The target is holo-[acyl-carrier-protein] synthase from Campylobacterota: MVGIDITSIERIDRIFRQYGMDFLEHFLSAQEIKILESKNLNVASMAGFWAAKEACSKALGVGIGKDLSFLDIIISYTPKKAPLITLTQHKLEKFHINNLALSISHDGGFAIAIVIASFV

The starting binder is a 124-residue nanobody: DVQLVESGGGLVQPGGSLRLSCAASGFAVSEYDMGWFRQAPGKEREFIGAIDAIRGKGYYAVSEKGRFTISRDNSKNTLYLQMNSLRPEDTAVYYCAALRRGRIFGEEENVIYWGQGTLVTVSS

Folding the sequences together gives this model.
Amino acid sequence: MVGIDITSIERIDRIFRQYGMDFLEHFLSAQEIKILESKNLNVASMAGFWAAKEACSKALGVGIGKDLSFLDIIISYTPKKAPLITLTQHKLEKFHINNLALSISHDGGFAIAIVIASFV
Amino acid sequence: DVQLVESGGGLVQPGGSLRLSCAASGFAVSEYDMGWFRQAPGKEREFIGAIDAIRGKGYYAVSEKGRFTISRDNSKNTLYLQMNSLRPEDTAVYYCAALRRGRIFGEEENVIYWGQGTLVTVSS
Repeated sequence: MVGIDITSIERIDRIFRQYGMDFLEHFLSAQEIKILESKNLNVASMAGFWAAKEACSKALGVGIGKDLSFLDIIISYTPKKAPLITLTQHKLEKFHINNLALSISHDGGFAIAIVIASFV
Repeated sequence: DVQLVESGGGLVQPGGSLRLSCAASGFAVSEYDMGWFRQAPGKEREFIGAIDAIRGKGYYAVSEKGRFTISRDNSKNTLYLQMNSLRPEDTAVYYCAALRRGRIFGEEENVIYWGQGTLVTVSS
């Protein structure tokens, strides 16, 4: 199953300026916020994280809601700076996840993310 | 049928407090992010804040933080807006809204259901 999302960096910038840390805490864990802090709270990276989590929800066929929240979805990086995506253990089991693959790209004022899910 | 009915509006003096209620029917308030907007005469409608469906955590426009508190009572299927230290600039029609869960904050494109509005007038 494949999910894709495109997110305006300018829109994310306006929301972050208006809501500050409440916005980040809405969709990111403390560890994920630490990753963004290491990137000087770069708004393009915020947009990438948002797009990645939205794409993941689409790949699972449920969207963000009762069955899958933003905080159930976990973004990290390999030592070589490649992005990784997974779920909490409970949600991996609930959705029968074998593997999740993520790619993020930025261009033209947009962040785009693709998630490919395979199931057991 | 889905309906959101606001109540508790009226005339209040500057410095006063007012609590608005929003009774929902046709759905549970816990199904959506539930929020408040307002529209002052001659101005665009603006987002005040909302309560997160999943965690029950309030999130607010920075300019309104500290004076307004949003809460909900799932057993009464009702959303509340507590407004303190009211000023004449708070005079507006106040709208209850159901927002698509977990989307981008406070944008009207995320509103699924609107209430009819209740007028709050802050004046001596």

The site is mostly helical. On the target, I15, Y19, F23 and W50 offer nonpolar and aromatic surface, alongside Q18, H26, the acidic D22, E25 and E54, and a loop running through I64, G65 and K66. Numbering is sequential along each chain and follows no antibody scheme.

All structures and binding changes here are computed predictions, with nothing measured at the bench. Each mutant is compared with the parent sequence, meaning the best design so far.

## Mutant 1

D52F+G102N, in CDR2 and CDR3, comes out behind in the prediction. Neither the starting nanobody nor this mutant has a reliable placement on the target, so contacts cannot tell us why.

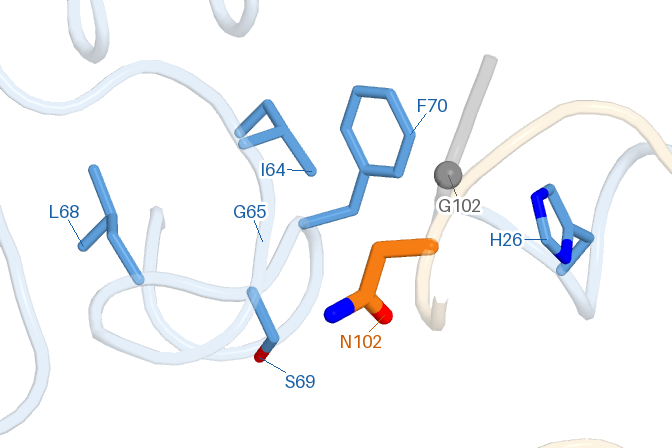
G102N with target H26, I64 and F70; the old side chain is gray, the new one orange and target residues blue. These views use one predicted model apiece and draw its polar contacts as dashes; only those that persist from model to model count as bonds in the text.

## Mutant 2

With I54L+Y59K, computed binding goes down. CDR2 gets a reshaped aliphatic side chain and a cation in place of a ring, but there is no dependable pose to interpret.

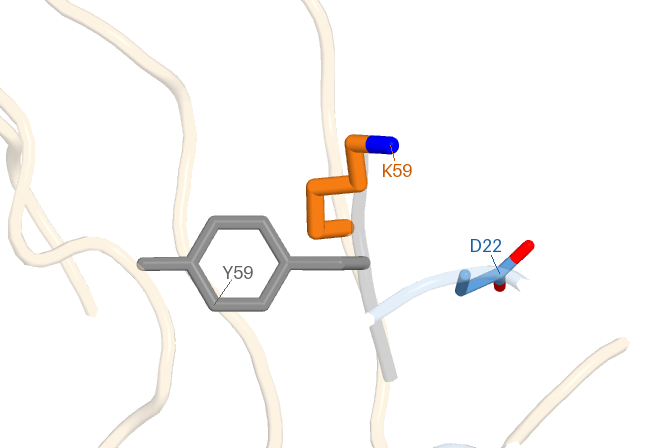
Y59K with target D22.

## Mutant 3

The predicted effect of I104Q+E109Q is negative. Amides replace a hydrophobe and an acid in CDR3, and the docking stays uncertain.

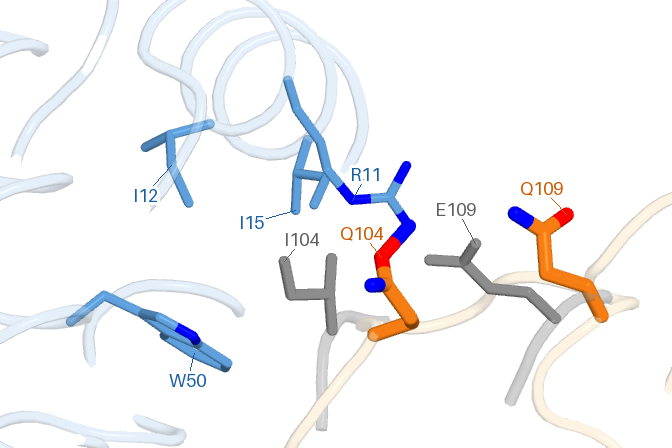
I104Q+E109Q with target R11, I12, I15 and W50.

## Mutant 4

G102Y+I104F falls behind in the prediction. Two more aromatic rings give CDR3 extra surface to bury, yet no clear binding mode emerges.

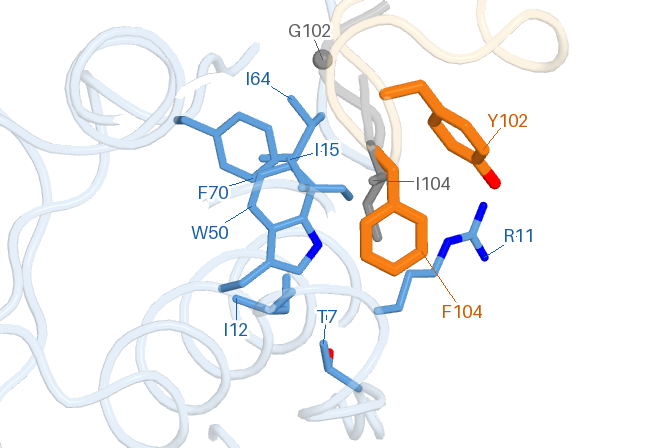
G102Y+I104F with target I15, W50, I64 and F70.

## Mutant 5

For R101S+I104E, the predicted effect is negative. The pair makes CDR3 more acidic, but without a settled pose we cannot say that charge is the cause.

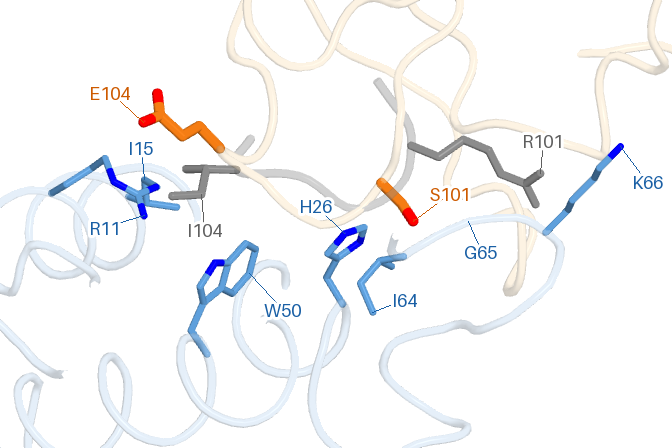
R101S+I104E with target R11, H26, W50 and G65.

## Mutant 6

F105V lowers computed binding. Shrinking this CDR3 ring may remove useful packing surface, though no reliable contacts support that reading.

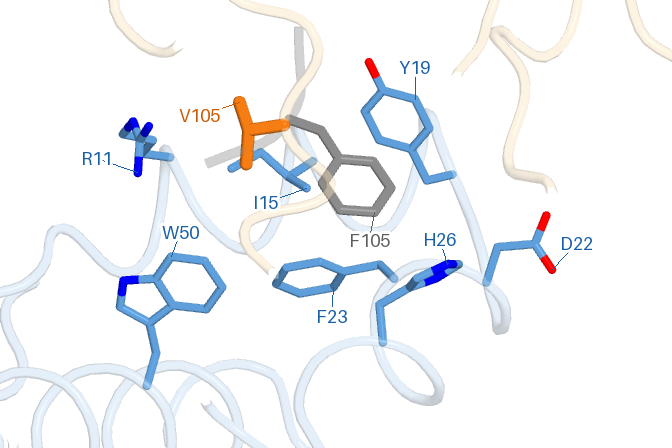
F105V with target I15, Y19, F23 and H26.

## Mutant 7

K57H+G102F trails the parent sequence in the prediction. CDR2 loses a lysine and CDR3 trades a flexible glycine for a ring; the model is too uncertain to explain the loss.

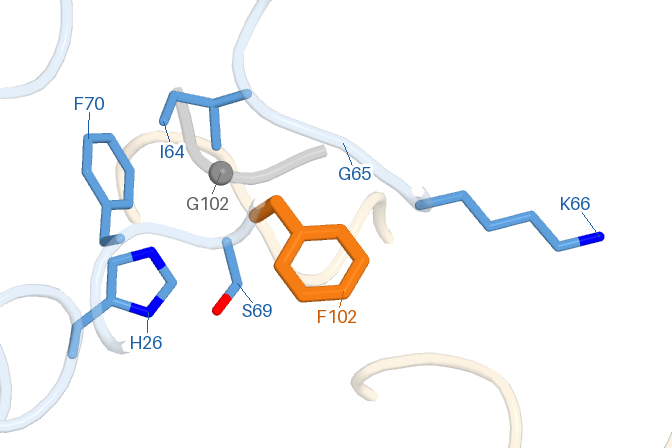
G102F with target H26, I64 and F70.

## Mutant 8

D33L+F105Y takes computed binding down. Removing a CDR1 acid and adding a hydroxyl in CDR3 leaves the placement unresolved, and the starting nanobody remains the parent sequence.

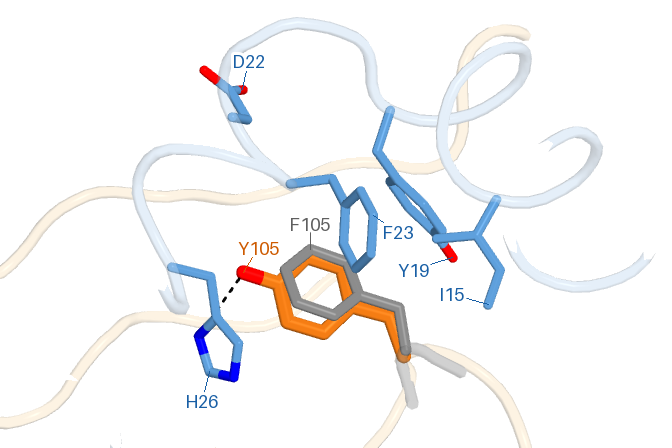
F105Y with target I15, Y19, F23 and H26.

## Mutant 9

G106W comes out ahead in the prediction. A credible pose appears, with the new CDR3 tryptophan lying against target R11, I15 and W50. Glycine has no side chain to offer, whereas a broad indole can cover both aliphatic and aromatic surface, so it probably anchors the loop. G106W is carried forward.

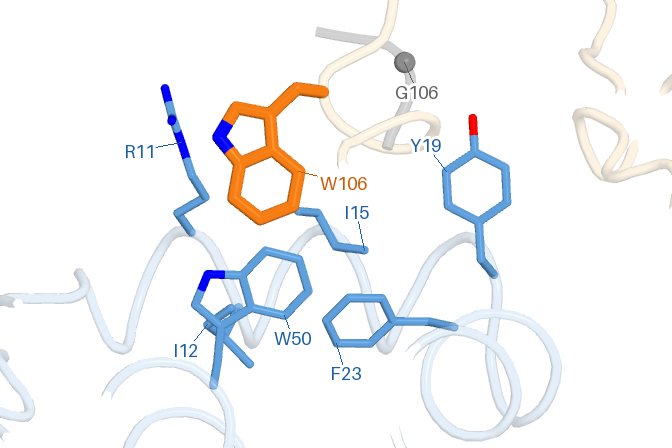
G106W with target R11, I15, Y19 and W50.

## Mutant 10

The predicted effect of I54T+F105Y is negative. In the parent sequence, binder I54 only grazes target S69, while binder F105 nestles among target I15, Y19, F23 and H26. The mutant loses that defined pose. A hydroxyl may be costly to bury in such a largely nonpolar patch, but I54T could also contribute.

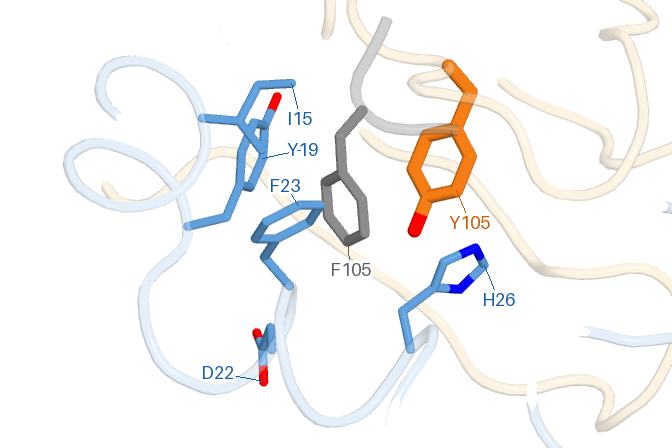
F105Y, laid onto the parent's pose, with target I15, Y19, F23 and H26.

## Mutant 11

With R55Y+Y59N, computed binding drops sharply. Binder R55 makes glancing contact with target E25, H26 and L71, and binder Y59 rests on target D22 and H26. The mutant no longer docks convincingly, perhaps because CDR2 gives up both a cation near acidic residues and a ring that packs.

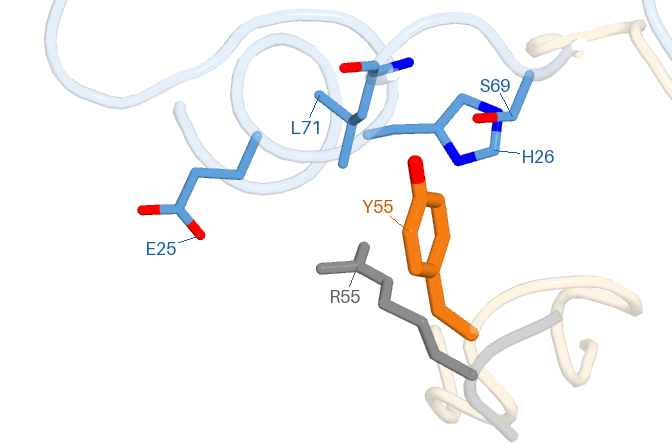
R55Y, laid onto the parent's pose, with target E25, H26 and L71.

## Mutant 12

G102W+W106D comes out far behind in the prediction. Before the change, the backbone of binder G102 hydrogen-bonds to target H26, and binder W106 covers target R11, I15 and W50; afterward, the placement is unreliable. A small carboxylate is presumably a poor substitute for the indole, although new bulk at 102 may also disturb the loop.

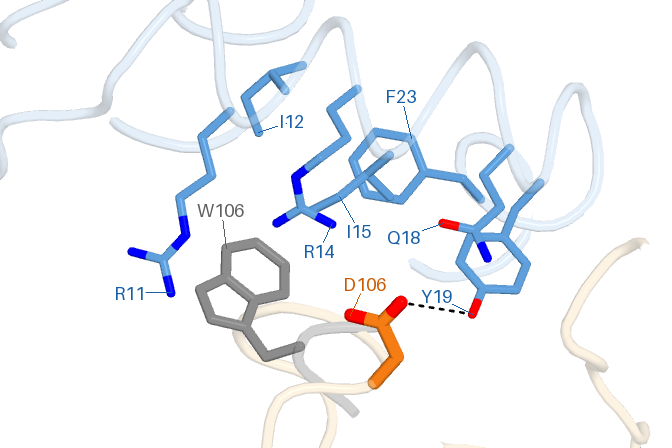
W106D with target R11, I15, Y19 and F23.

## Mutant 13

E107N has a negative predicted effect. The CDR3 glutamate hydrogen-bonds to target Y19, and with asparagine the pose becomes uncertain. The shorter, neutral side chain may be unable to keep that bond.

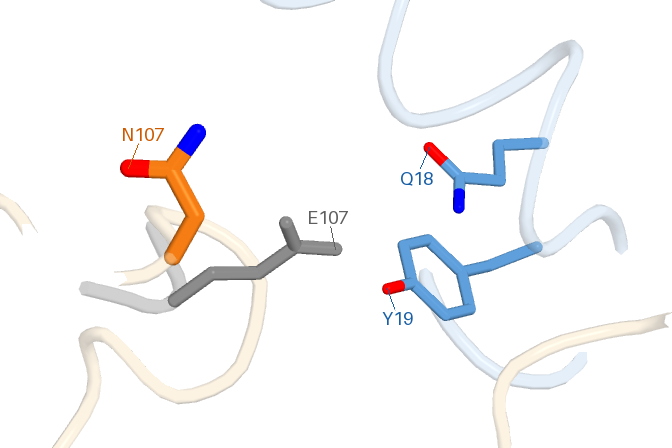
E107N with target Q18 and Y19.

## Mutant 14

Y59R sends computed binding steeply down. The tyrosine's packing against target D22 and H26 gives way to an ill-defined interface. Arginine might seem a natural partner for D22, but this single mutation suggests that the position needs a flat ring more than a complementary charge.

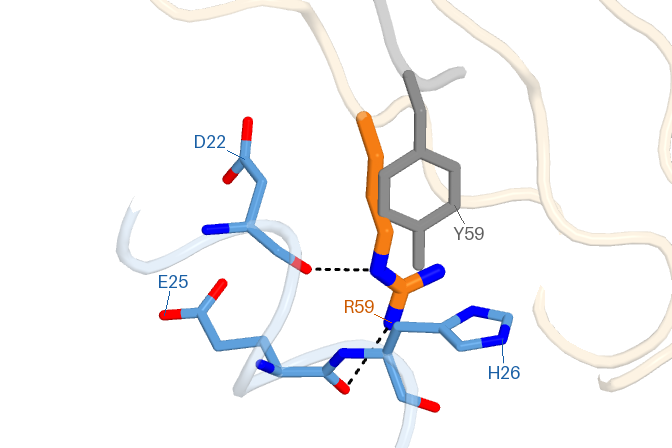
Y59R with target D22, E25 and H26.

## Mutant 15

With R101N+I104E, computed binding goes up. Binder R101 leans on target G65, which N101 only brushes. At binder position 104, a faint contact with target H26 becomes packing against W50, although the new carboxylate sits close to the like charge of target E54.

The whole pose shifts. Binder F105 loses target I15, Y19 and F23, while the framework comes into play: the Y60 backbone hydrogen-bonds to target D22, A61 meets target Y19, and V62 forms a backbone-to-backbone hydrogen bond with target Q18. These additions may outweigh the repulsion and the lost packing.

Neither mutation can take the credit alone, and I104E is also part of the unfavorable R101S+I104E pair on the starting sequence, so context probably matters. Both mutations join the parent sequence.

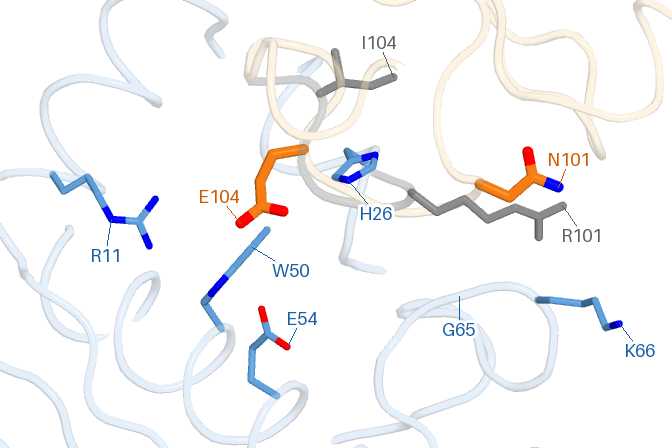
R101N+I104E with target H26, W50, E54 and G65.

## Mutant 16

The predicted effect of R103K+F105N is strongly negative. Binder R103 forms a salt bridge with target E54, lies against I64 and hydrogen-bonds to H26 through its backbone; binder F105 also rests on H26. The mutant has no trustworthy pose. Lysine keeps the charge, so the likely costs are arginine's reach and geometry, the lost phenyl ring, or both.

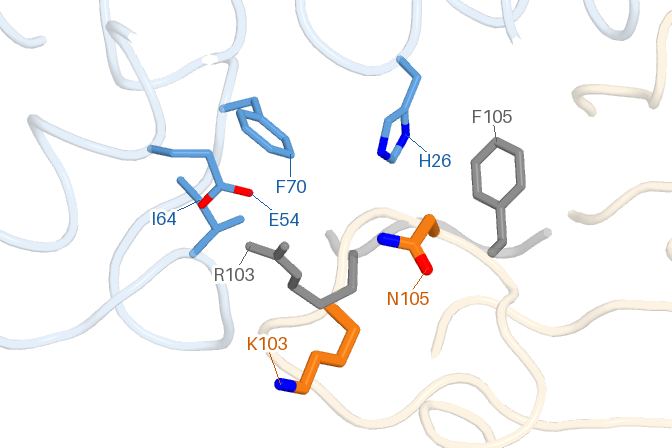
R103K+F105N, laid onto the parent's pose, with target H26, E54 and I64.

## Mutant 17

Y59F+E107D moves ahead in the prediction. Binder F59 keeps the tyrosine's contacts with target D22 and H26 and adds Y19 and F23, while binder R55 gains a hydrogen bond to the backbone of target E25. Without its hydroxyl, the ring may settle more easily among the target's aromatics.

In the shifted pose, binder residue 107 has no persistent target contact as either glutamate or aspartate. The contacts thus point toward position 59, but the two effects are not separated. Both mutations are kept.

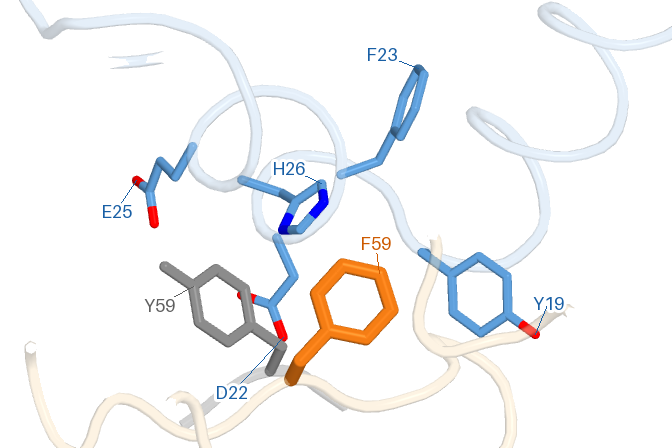
Y59F with target Y19, D22, F23 and H26.

## Mutant 18

E104G causes a large fall in computed binding. Glycine removes the charge near target E54, but also the packing on target W50, and the pose is no longer well defined. Lost contact or a floppier CDR3 probably costs more than any relief from repulsion.

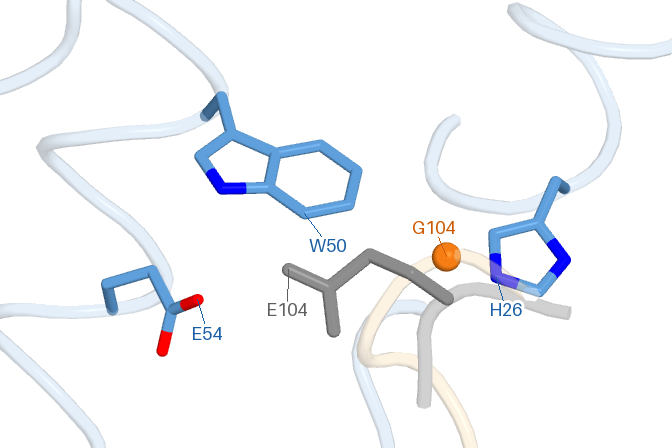
E104G with target H26, W50 and E54.

## The resulting design

The best design is Y59F+R101N+I104E+G106W+E107D: DVQLVESGGGLVQPGGSLRLSCAASGFAVSEYDMGWFRQAPGKEREFIGAIDAIRGKGFYAVSEKGRFTISRDNSKNTLYLQMNSLRPEDTAVYYCAALRNGREFWDEENVIYWGQGTLVTVSS

It comes out far ahead of the starting nanobody in the prediction, though confidence in its modelled interface is only moderate.

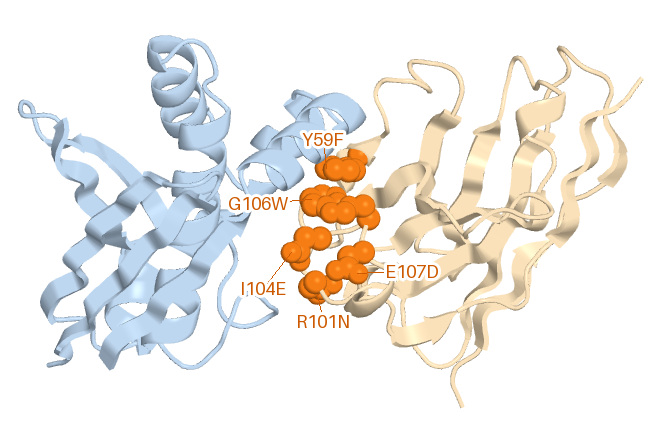
The whole final complex, with the target pale blue, the binder pale orange and side chains that differ from the start as orange spheres.

## What this target wants

The predictions favor aromatic packing from two loops. In the final model, binder W106 covers target I15, Y19 and F23, binder F59 spans target Y19, D22, F23 and H26, and binder F105 also meets H26. Position 104 appears to need a side chain that reaches target W50, and glutamate serves despite nearby E54.

Around these rings, basic side chains match the target's acids: binder R103 pairs with E54, and binder K57 with D22 and E25, while binder R55 bonds to the E25 backbone. The framework contributes too, with F47, Y60, A61 and V62 lying along target Q18, Y19 and D22.

The predictions most strongly disfavor, among single mutations, arginine at 59 and glycine at 104. Valine at 105 and asparagine at 107 also lose in the backgrounds tried. Paired mutations caution, less specifically, against small polar residues at 59, 105 or 106, against tyrosine at 105, and against replacing R55 or R103.